# Refining a minibinder against 2-phosphosulfolactate phosphatase

The target is 2-phosphosulfolactate phosphatase from Micrococcales, possibly a single domain of it: MEQTRYQVRFDWATTGAHAIGADADVIVWVDAITEPGSDVDLNSLPQGPVVVFTDLTSAHAVAQWVIDLQVKLAKRILIAVVAAGSSRDGQLRVTTEDLLAAGAVIDQLAALGLDATSPEAAAAEAAYRGLSRATSHLLTAVTTTATTEPQPEQLKVNTALTAADVRVIRA

The starting design is a 64-residue minibinder: RFRSARVRERYRHLAKLPYAPERFREAFRRAVEVGDVNDISDADVEILREFERRFGIRGPLERQ

This is the structural model for those sequences.
Amino acid sequence: MEQTRYQVRFDWATTGAHAIGADADVIVWVDAITEPGSDVDLNSLPQGPVVVFTDLTSAHAVAQWVIDLQVKLAKRILIAVVAAGSSRDGQLRVTTEDLLAAGAVIDQLAALGLDATSPEAAAAEAAYRGLSRATSHLLTAVTTTATTEPQPEQLKVNTALTAADVRVIRA
Amino acid sequence: RFRSARVRERYRHLAKLPYAPERFREAFRRAVEVGDVNDISDADVEILREFERRFGIRGPLERQ
């Protein structure tokens, strides 16, 4: 178990989910650019936590959902932010888009008062904050092999989304 | 990094949570109406700080 003394934790892939998430109350599964048929296998994650999905646009809504959970449970909850990354020959490839989407969630959590972040989570937050003005541009560059350009609103946090819009994968 | 707009949005959201006790929701609502963290009454600051301690949410209140 890693990062156990921190409320907000960050790691990559299903291996990371087991390293930081086995004792967590919630896993935030981050996948900024989801391909059809690439949904996470819930059997590959630790069994205890509630699992919610986020992309970059949902980061604000997910942070609200998490603070709602903490208020509902009336306790300090443990939050494992896990970026999906991609796979090459069975090996994890960390992705800039998932790093920035994870950083956005962590930034939104800190803004809402859930800011006991691990060094790993703080680094992701710093990456998002340092690149936030360029996030749309950077994500467009990463996805330039796509046949369809993403819409500008898909490349930024959408503050009109609320906790009710959050995709809960496992309750 | 704290921003007053982010605190106002948090308070607006928490004011609507049905499972938060009414005294806290009323204080959040009044804080949103005031519009500036520095202008929240001393009585409401104490209520908001009690919420933060009870629910483990780090508050950005800076009444100095």
């Amino acid at each position: 178990m890693e990062q156990t003394r921190y409320q907000v934790r960050f790691d990559w892939a299903t291996t990371g989910a087991h390293a930081i998430g086995a004792d967590a109350d919630v896993i935030v599964w981050v996948d900024a650019i989801t391909e059809p048929g690439s949904d996470v296998d819930l059997n590959s994650l630790p069994q205890g936590p509630v699992v919610v999905f986020t992309d970059l646009t949902s980061a604000h809504a997910v942070a609200q959902w998490v603070i709602d959970l903490q208020v509902k449970l009336a306790k300090r909850i443990l939050i494992a932010v896990v970026a999906a990354g991609s796979s090459r020959d069975g090996q994890l490839r960390v992705t800039t888009e998932d790093l920035l989407a994870a950083g956005a969630v962590i930034d939104q959590l800190a803004a809402l008062g859930l800011d006991a972040t691990s060094p790993e989570a703080a680094a992701a937050e710093a990456a998002y904050r340092g690149l936030s003005r360029a996030t749309s541009h950077l994500l467009t560059a990463v996805t330039t092999t796509a046949t369809t350009e993403p819409q500008p609103e898909q490349l930024k946090v959408n503050t009109a989304l609320t906790a009710a819009d959050v995709r809960v994968i496992r309750a | 990094r704290f921003r007053s707009a982010r605190v106002r949005e948090r308070y607006r959201h928490l004011a609507k949570l049905p499972y938060a006790p009414e005294r806290f929701r009323e204080a959040f609502r009044r804080a949103v109406e005031v519009g500036d963290v520095n202008d929240i009454s001393d009585a409401d600051v104490e209520i908001l700080r009690e919420f933060e301690r009870r629910f483990g949410i780090r508050g950005p209140l800076e009444r100095q």

The site on the target includes a helical stretch from Gln64 to Lys72, a loop from Ala74 to Arg76, and a second patch running from helical Asp107, Ala111 and Leu112 into a loop with Gly113 and Asp115. The binder meets it with its first and third helices and the loops that follow them.

All structures and binding effects described here are computed, and none has been measured. Each round makes substitutions in the working design, the best so far, and is compared against it.

## Round 1: G56S

G56S is predicted to improve binding. This binder loop position keeps its backbone hydrogen bond to the target's Gln70, and the new serine also packs against the target's Arg76. Glycine has no side chain to offer there, so this small extra contact may contribute. Ser56 enters the working design.

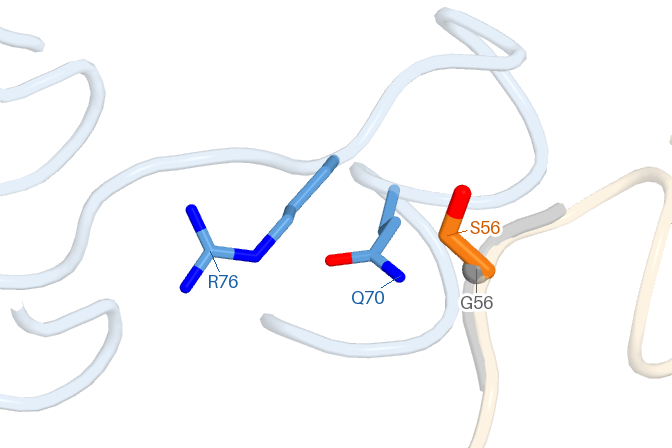
G56S beside target Gln70 and Arg76, with the old side chain in gray, the new one in orange and target residues in blue. In every panel, a dashed line is a polar contact in that particular model; some don't hold up in repeat predictions, and the text doesn't count them.

## Round 2: R6I, H13N and F55L

Together, R6I, H13N and F55L rank far worse, and the variant cannot be placed reliably on the target. Beforehand, the binder's Arg6 forms a salt bridge with target Asp107, His13 hydrogen-bonds to target Gln64 and Asp68, and Phe55 rests on target Val71 and Ala74. Isoleucine has no charge and the other replacements are smaller, but their effects cannot be separated. All three are dropped.

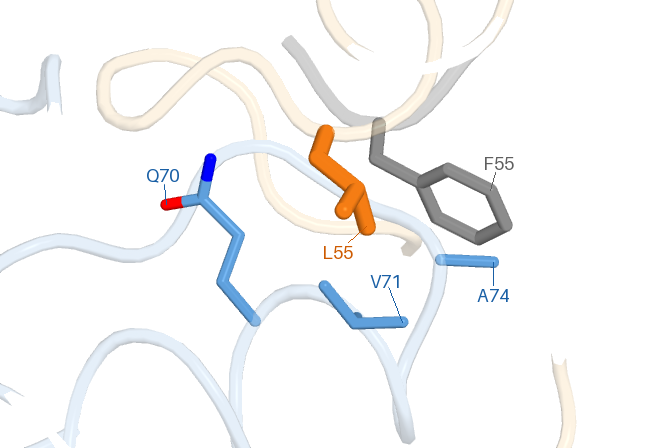
F55L overlaid on the earlier design's pose, near target Gln70, Val71 and Ala74.

## Round 3: R10K, H13Y and R58K

R10K, H13Y and R58K leave the ranking about the same. The binder's Lys10 still packs on target Leu112 but loses arginine's hydrogen bond to the Ala111 backbone. Tyr13 keeps the hydrogen bond to target Asp68 while giving up the one to Gln64, and Lys58 preserves the salt bridge with target Asp115. The binder's Pro18 and Tyr19 gain packing, perhaps offsetting the losses. The working design stays as it is.

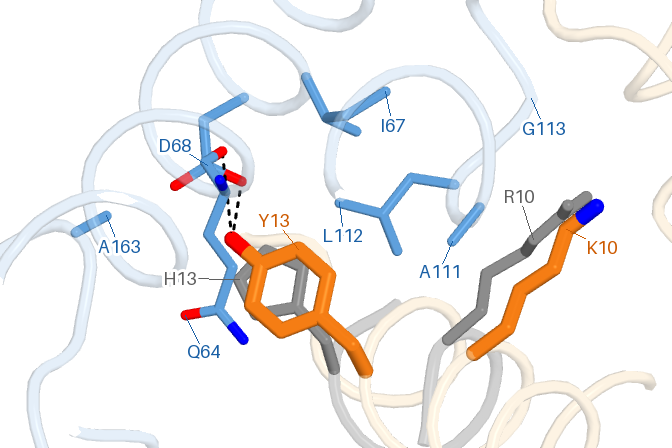
H13Y and R10K with target residues including Gln64, Asp68, Ala111 and Leu112.

## Round 4: R3F, F24A and R54K

With R3F, F24A and R54K, the modelled interaction gets much stronger. None of these binder positions, in the opening loop, second helix and third helix respectively, touches the target steadily before or after. The binder's Arg10 gains a hydrogen bond to the backbone of target Leu112, but the contacts do little to explain so large a change. All three are carried forward.

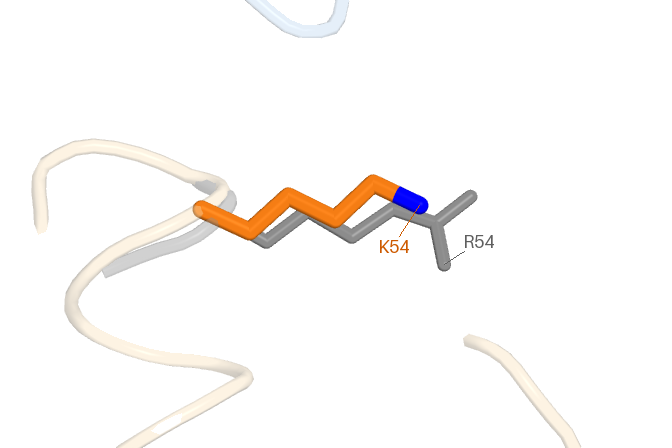
R54K, with no target residue close enough to be drawn.

## Round 5: R10Y and Y19K

The predicted effect of R10Y with Y19K is strongly negative. The binder's Tyr10 still packs on target Leu112, but the hydrogen bonds to the Ala111 and Leu112 backbone disappear. Lys19 lies against the target's Lys72 as tyrosine did, now pairing like charges. Either change could be costly, and new backbone hydrogen bonds from the binder's Arg6 and Arg63 evidently do not compensate. Neither substitution is kept.

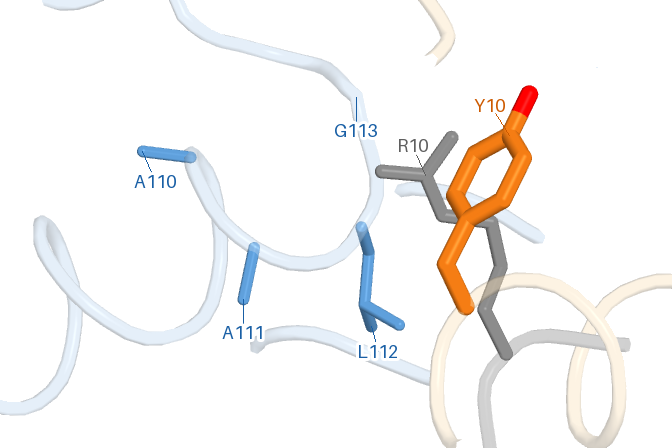
R10Y beside target Ala110, Ala111, Leu112 and Gly113.

## Round 6: R6K, R10G and L17I

R6K, R10G and L17I are predicted to diminish binding sharply. The binder's Lys6 retains the salt bridge to target Asp107. Gly10, however, loses both hydrogen bonds and only grazes target Leu112, while Ile17 holds on to target Val71 but leaves Asp68. Removing the long side chain at position 10 is a plausible cause, though it is not tested alone. The set is discarded.

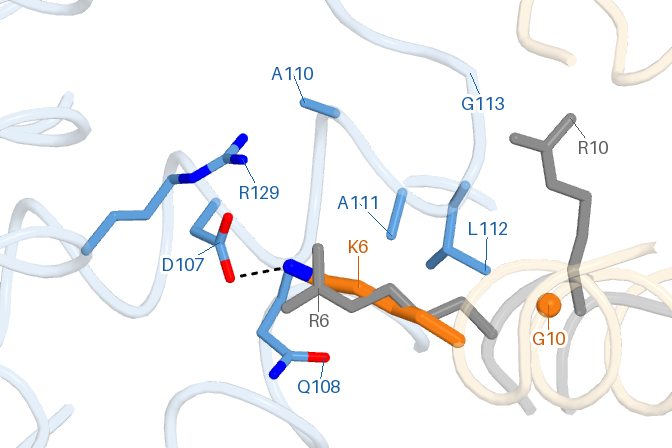
R6K and R10G with target residues including Asp107, Ala111, Leu112 and Arg129.

## Round 7: R6F

R6F ranks far worse, leaving no dependable binding pose. In the binder's first helix, Arg6 pairs with target Asp107 and packs on Ala111. Phenylalanine removes a like-charge approach to the target's Arg129, but cannot form the salt bridge. This single substitution suggests that the charge pair matters more than the repulsion, and Arg6 stays.

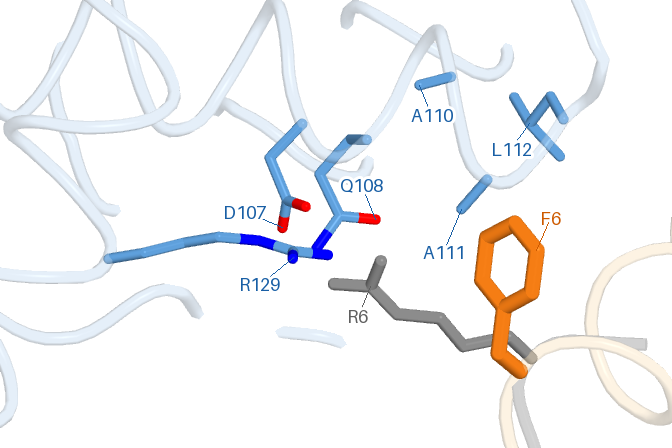
R6F overlaid on the earlier design's pose, near target Asp107, Ala111 and Arg129.

## Round 8: L17N, D39L and F55T

Combining L17N, D39L and F55T is predicted to impair binding severely, and the model settles on no clear pose. The binder's Leu17 and Phe55 both pack on target Val71 in the working design, so smaller, polar replacements may strip away hydrophobic cover. Asp39 has no steady target contact, but could matter to the binder's own structure. None is adopted.

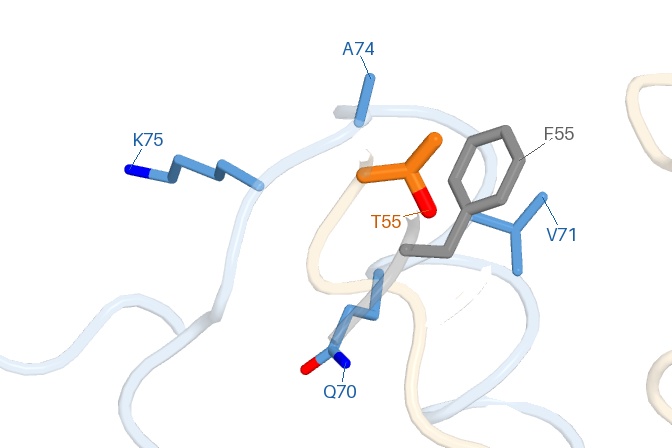
F55T overlaid on the earlier design's pose, near target Gln70, Val71, Ala74 and Lys75.

## Round 9: H13Y and L17N

H13Y with L17N is predicted to boost binding. The binder's Tyr13 keeps histidine's contacts with target Gln64 and Asp68, and its larger ring also reaches Ile67. Asn17 trades leucine's packing for a hydrogen bond to Asp68, a natural partner for an amide. The binder's Tyr19 now packs on Asp68 and Val71, perhaps filling in for the leucine. Both substitutions join the working design and share the credit.

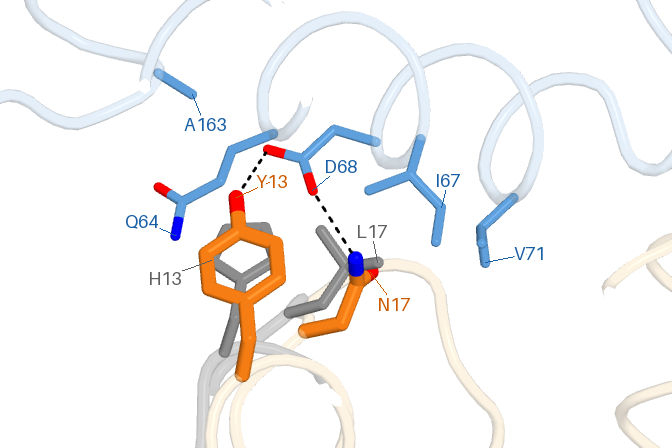
H13Y and L17N with target residues including Gln64, Ile67, Asp68 and Val71.

## Round 10: E22P, D39L and F55T

E22P, D39L and F55T rank far worse, with no trustworthy placement on the target. Of the original binder residues, only Phe55 makes steady target contacts, and threonine offers much less surface to Val71 and Ala74. Proline might also disturb the binder's second helix. The working design is unchanged.

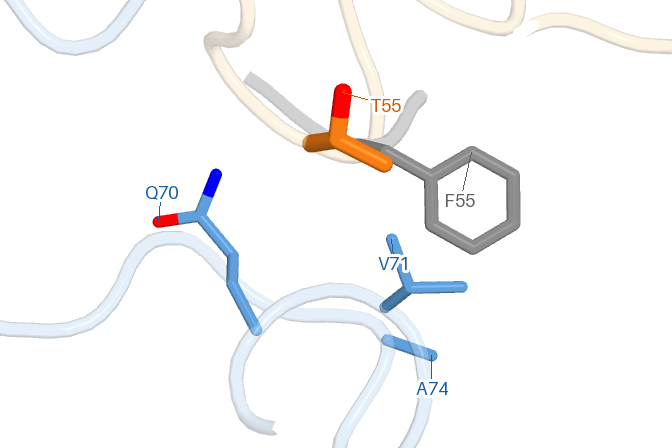
F55T with target Gln70, Val71 and Ala74.

## Round 11: A5P, K16E and F55T

The modelled interaction gets weaker with A5P, K16E and F55T. The binder's Thr55 keeps the backbone hydrogen bond to target Gln70 but loses the packing on Val71 and Ala74, a likely cost. Positions 5 and 16, in the first helix, make no steady target contact. The milder decline hints that D39L added to the damage in rounds 8 and 10. These substitutions are also set aside.

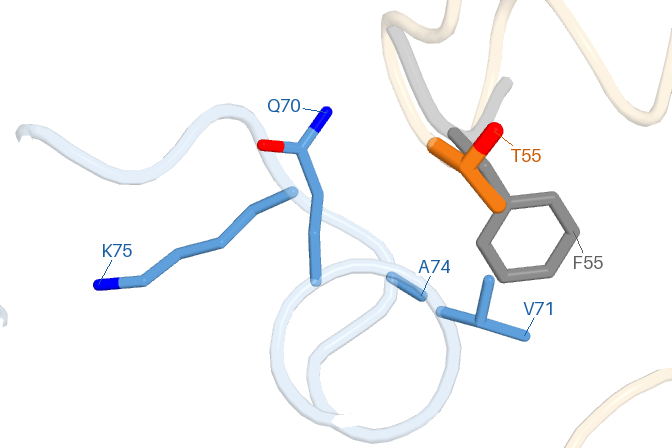
F55T beside target Gln70, Val71, Ala74 and Lys75.

## Round 12: N17Y, A20G and F55N

For N17Y, A20G and F55N, the predicted effect is heavily negative, and the pose becomes uncertain. The binder's Asn17 had hydrogen-bonded to target Asp68, while Ala20 only brushed Val71. Polar asparagine at position 55 seems a poor match for the hydrophobic Val71 and Ala74, although all three changes may contribute. None goes forward.

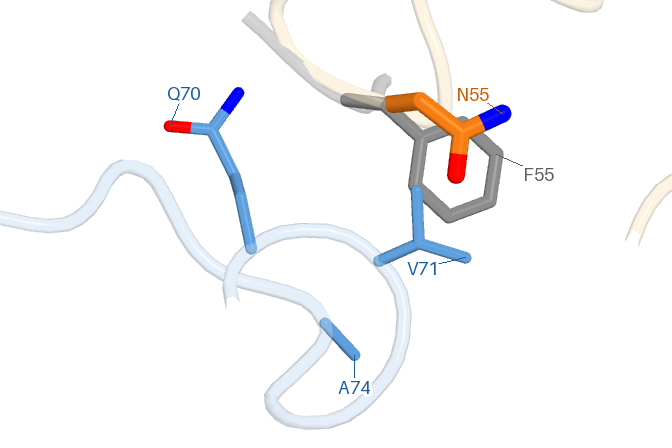
F55N with target Gln70, Val71 and Ala74.

## Round 13: F2P, G59L and P60A

F2P, G59L and P60A rank better. All lie in loops near the binder's ends, with no steady target contact before or after. The binder's Arg10 gains packing on target Gly113. Moving proline and glycine around can alter backbone flexibility, but the contacts give no clear explanation. The working design takes all three.

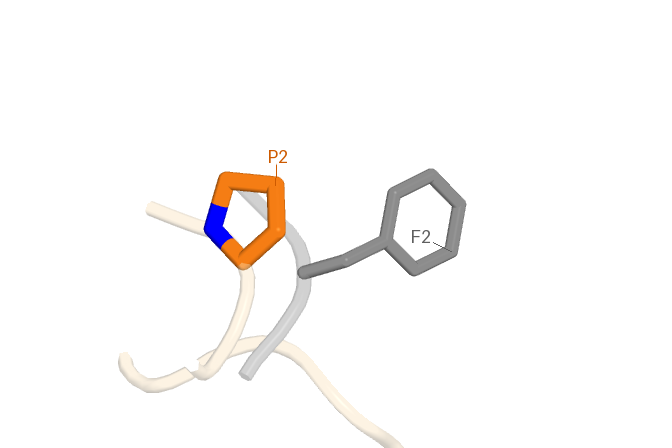
F2P, with no target residue near enough to be shown.

## Round 14: Y19L, F55M and R58K

Predicted binding holds roughly steady with Y19L, F55M and R58K. The binder's Met55 reproduces phenylalanine's contacts, suggesting that a long hydrophobic side chain can stand in for the ring. Lys58 again keeps the salt bridge to target Asp115. Leu19 packs on target Asp68 and Lys72, though both it and the binder's Phe51 lose touch with Val71. With no gain, the set is not kept.

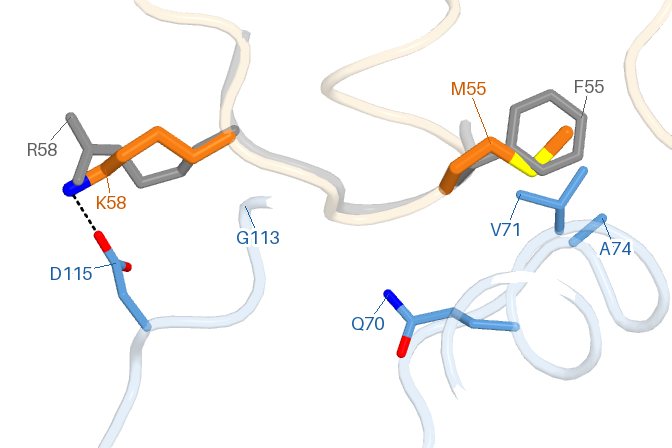
F55M and R58K with target Gln70, Val71, Ala74, Gly113 and Asp115.

## Round 15: F55P

On its own, F55P is predicted to impair binding greatly, and no convincing pose remains. Proline removes the ring that covers target Val71 and Ala74. It may also distort the end of the binder's third helix, where the backbone hydrogen-bonds to target Gln70. Phe55 is retained.

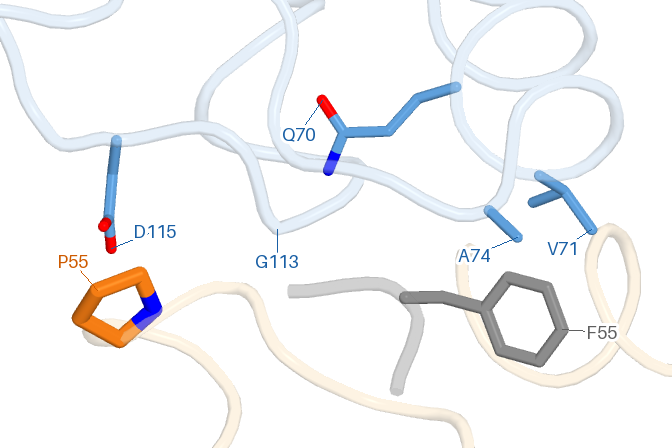
F55P overlaid on the earlier design's pose, with target residues including Gln70, Val71 and Ala74.

## Round 16: E33A and S56G

E33A and S56G rank about level with the working design. Position 33, in the binder's second helix, has no steady target contact. Gly56 keeps the backbone hydrogen bond to target Gln70 and loses the packing on Arg76. That packing therefore looks dispensable here, despite round 1, unless E33A masks its loss. Glu33 and Ser56 stay.

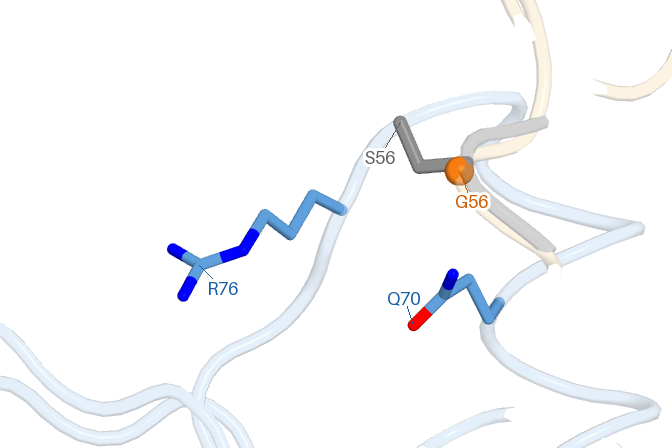
S56G beside target Gln70 and Arg76.

## Round 17: F55Y

The predicted effect of F55Y is neutral. The binder's Tyr55 packs on target Val71 and Ala74 and keeps the backbone hydrogen bond to Gln70. The ring appears to do the same job while the added hydroxyl finds no new partner, so phenylalanine remains.

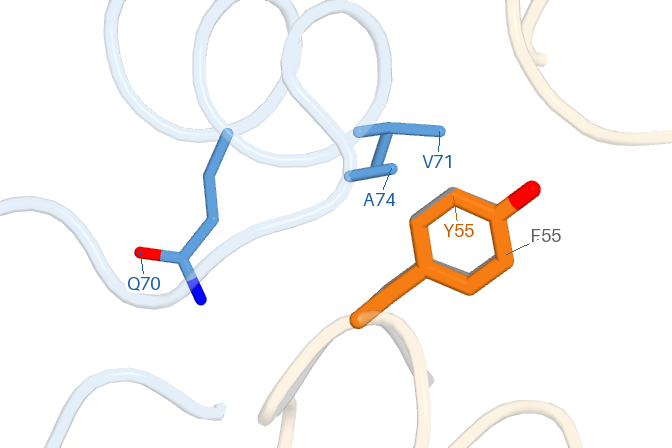
F55Y with target Gln70, Val71 and Ala74.

## Round 18: Y13M

Y13M makes little difference to the modelled interaction. The binder's Met13 still packs on target Gln64, loses Ile67 and Asp68, and reaches Leu112 instead. New hydrophobic contact may balance the losses, so the hydrogen bond from this position to Asp68 seems optional. The working design keeps Tyr13.

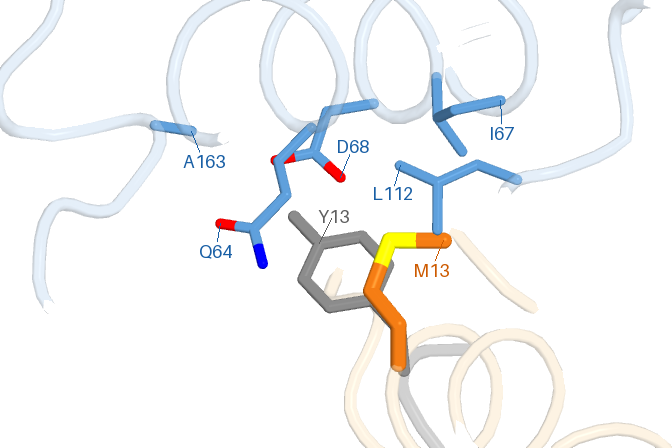
Y13M with target residues including Gln64, Ile67, Asp68 and Leu112.

## Round 19: K54D

K54D ranks much the same. Either side chain at this position in the binder's third helix only skims target Ala74 and Lys75. Aspartate forms no salt bridge with Lys75, which probably explains why reversing the charge matters so little. Lys54 stays.

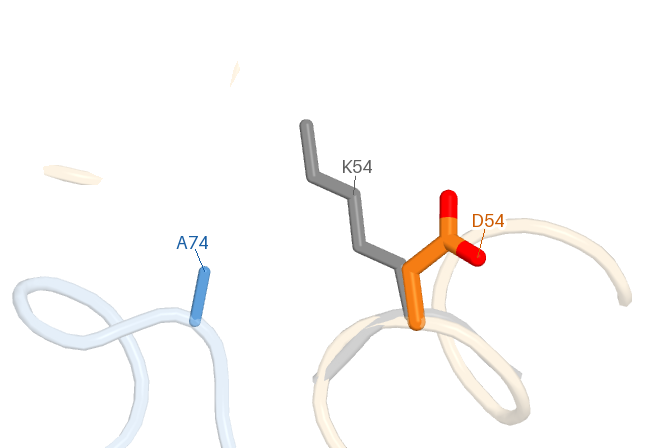
K54D near target Ala74.

## The final design

The best design is the one from round 13: RPFSARVRERYRYLAKNPYAPERAREAFRRAVEVGDVNDISDADVEILREFERKFSIRLALERQ

It carries F2P, R3F, H13Y, L17N, F24A, R54K, G56S, G59L and P60A. It ranks far better than the start, and its interface is predicted with confidence.

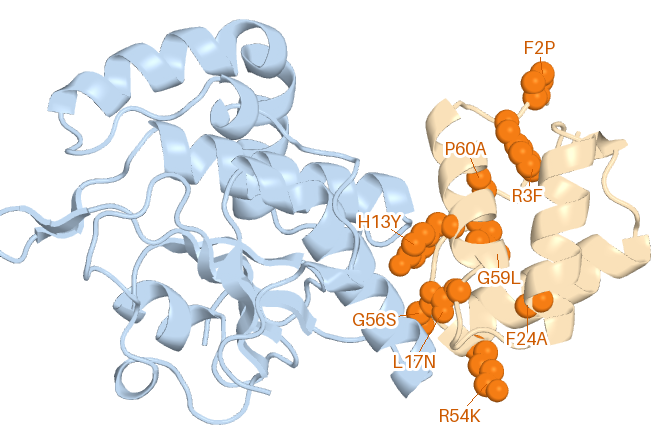
The final complex, with the target in pale blue, the binder in pale orange and side chains that differ from the start as orange spheres.

## What this target wants from a binder

The predictions favor positive side chains at binder positions 6 and 58, facing the target's Asp107 and Asp115. Lysine appears to serve at 58, whereas phenylalanine at 6 is strongly disfavored. At position 10, arginine packs on target Leu112 and Gly113 and hydrogen-bonds to the nearby backbone. Lysine is tolerated there in one combination, while variants containing tyrosine or glycine rank far worse.

Over the target's Val71 and Ala74, the predictions favor a large hydrophobic residue at binder position 55: phenylalanine, tyrosine or methionine. Proline is the clearest one to avoid. Threonine, asparagine and leucine also appear only in poorer variants, though always alongside other substitutions.

Around the target's Asp68, the favored arrangement is binder Tyr13 and Asn17 as hydrogen-bond partners, with Tyr19 packing alongside. Methionine is an acceptable alternative at 13, while lysine at 19, facing target Lys72, is suspect. Finally, two of the predicted gains, including the largest, come from positions with no steady target contact, so the rest of the binder deserves attention too.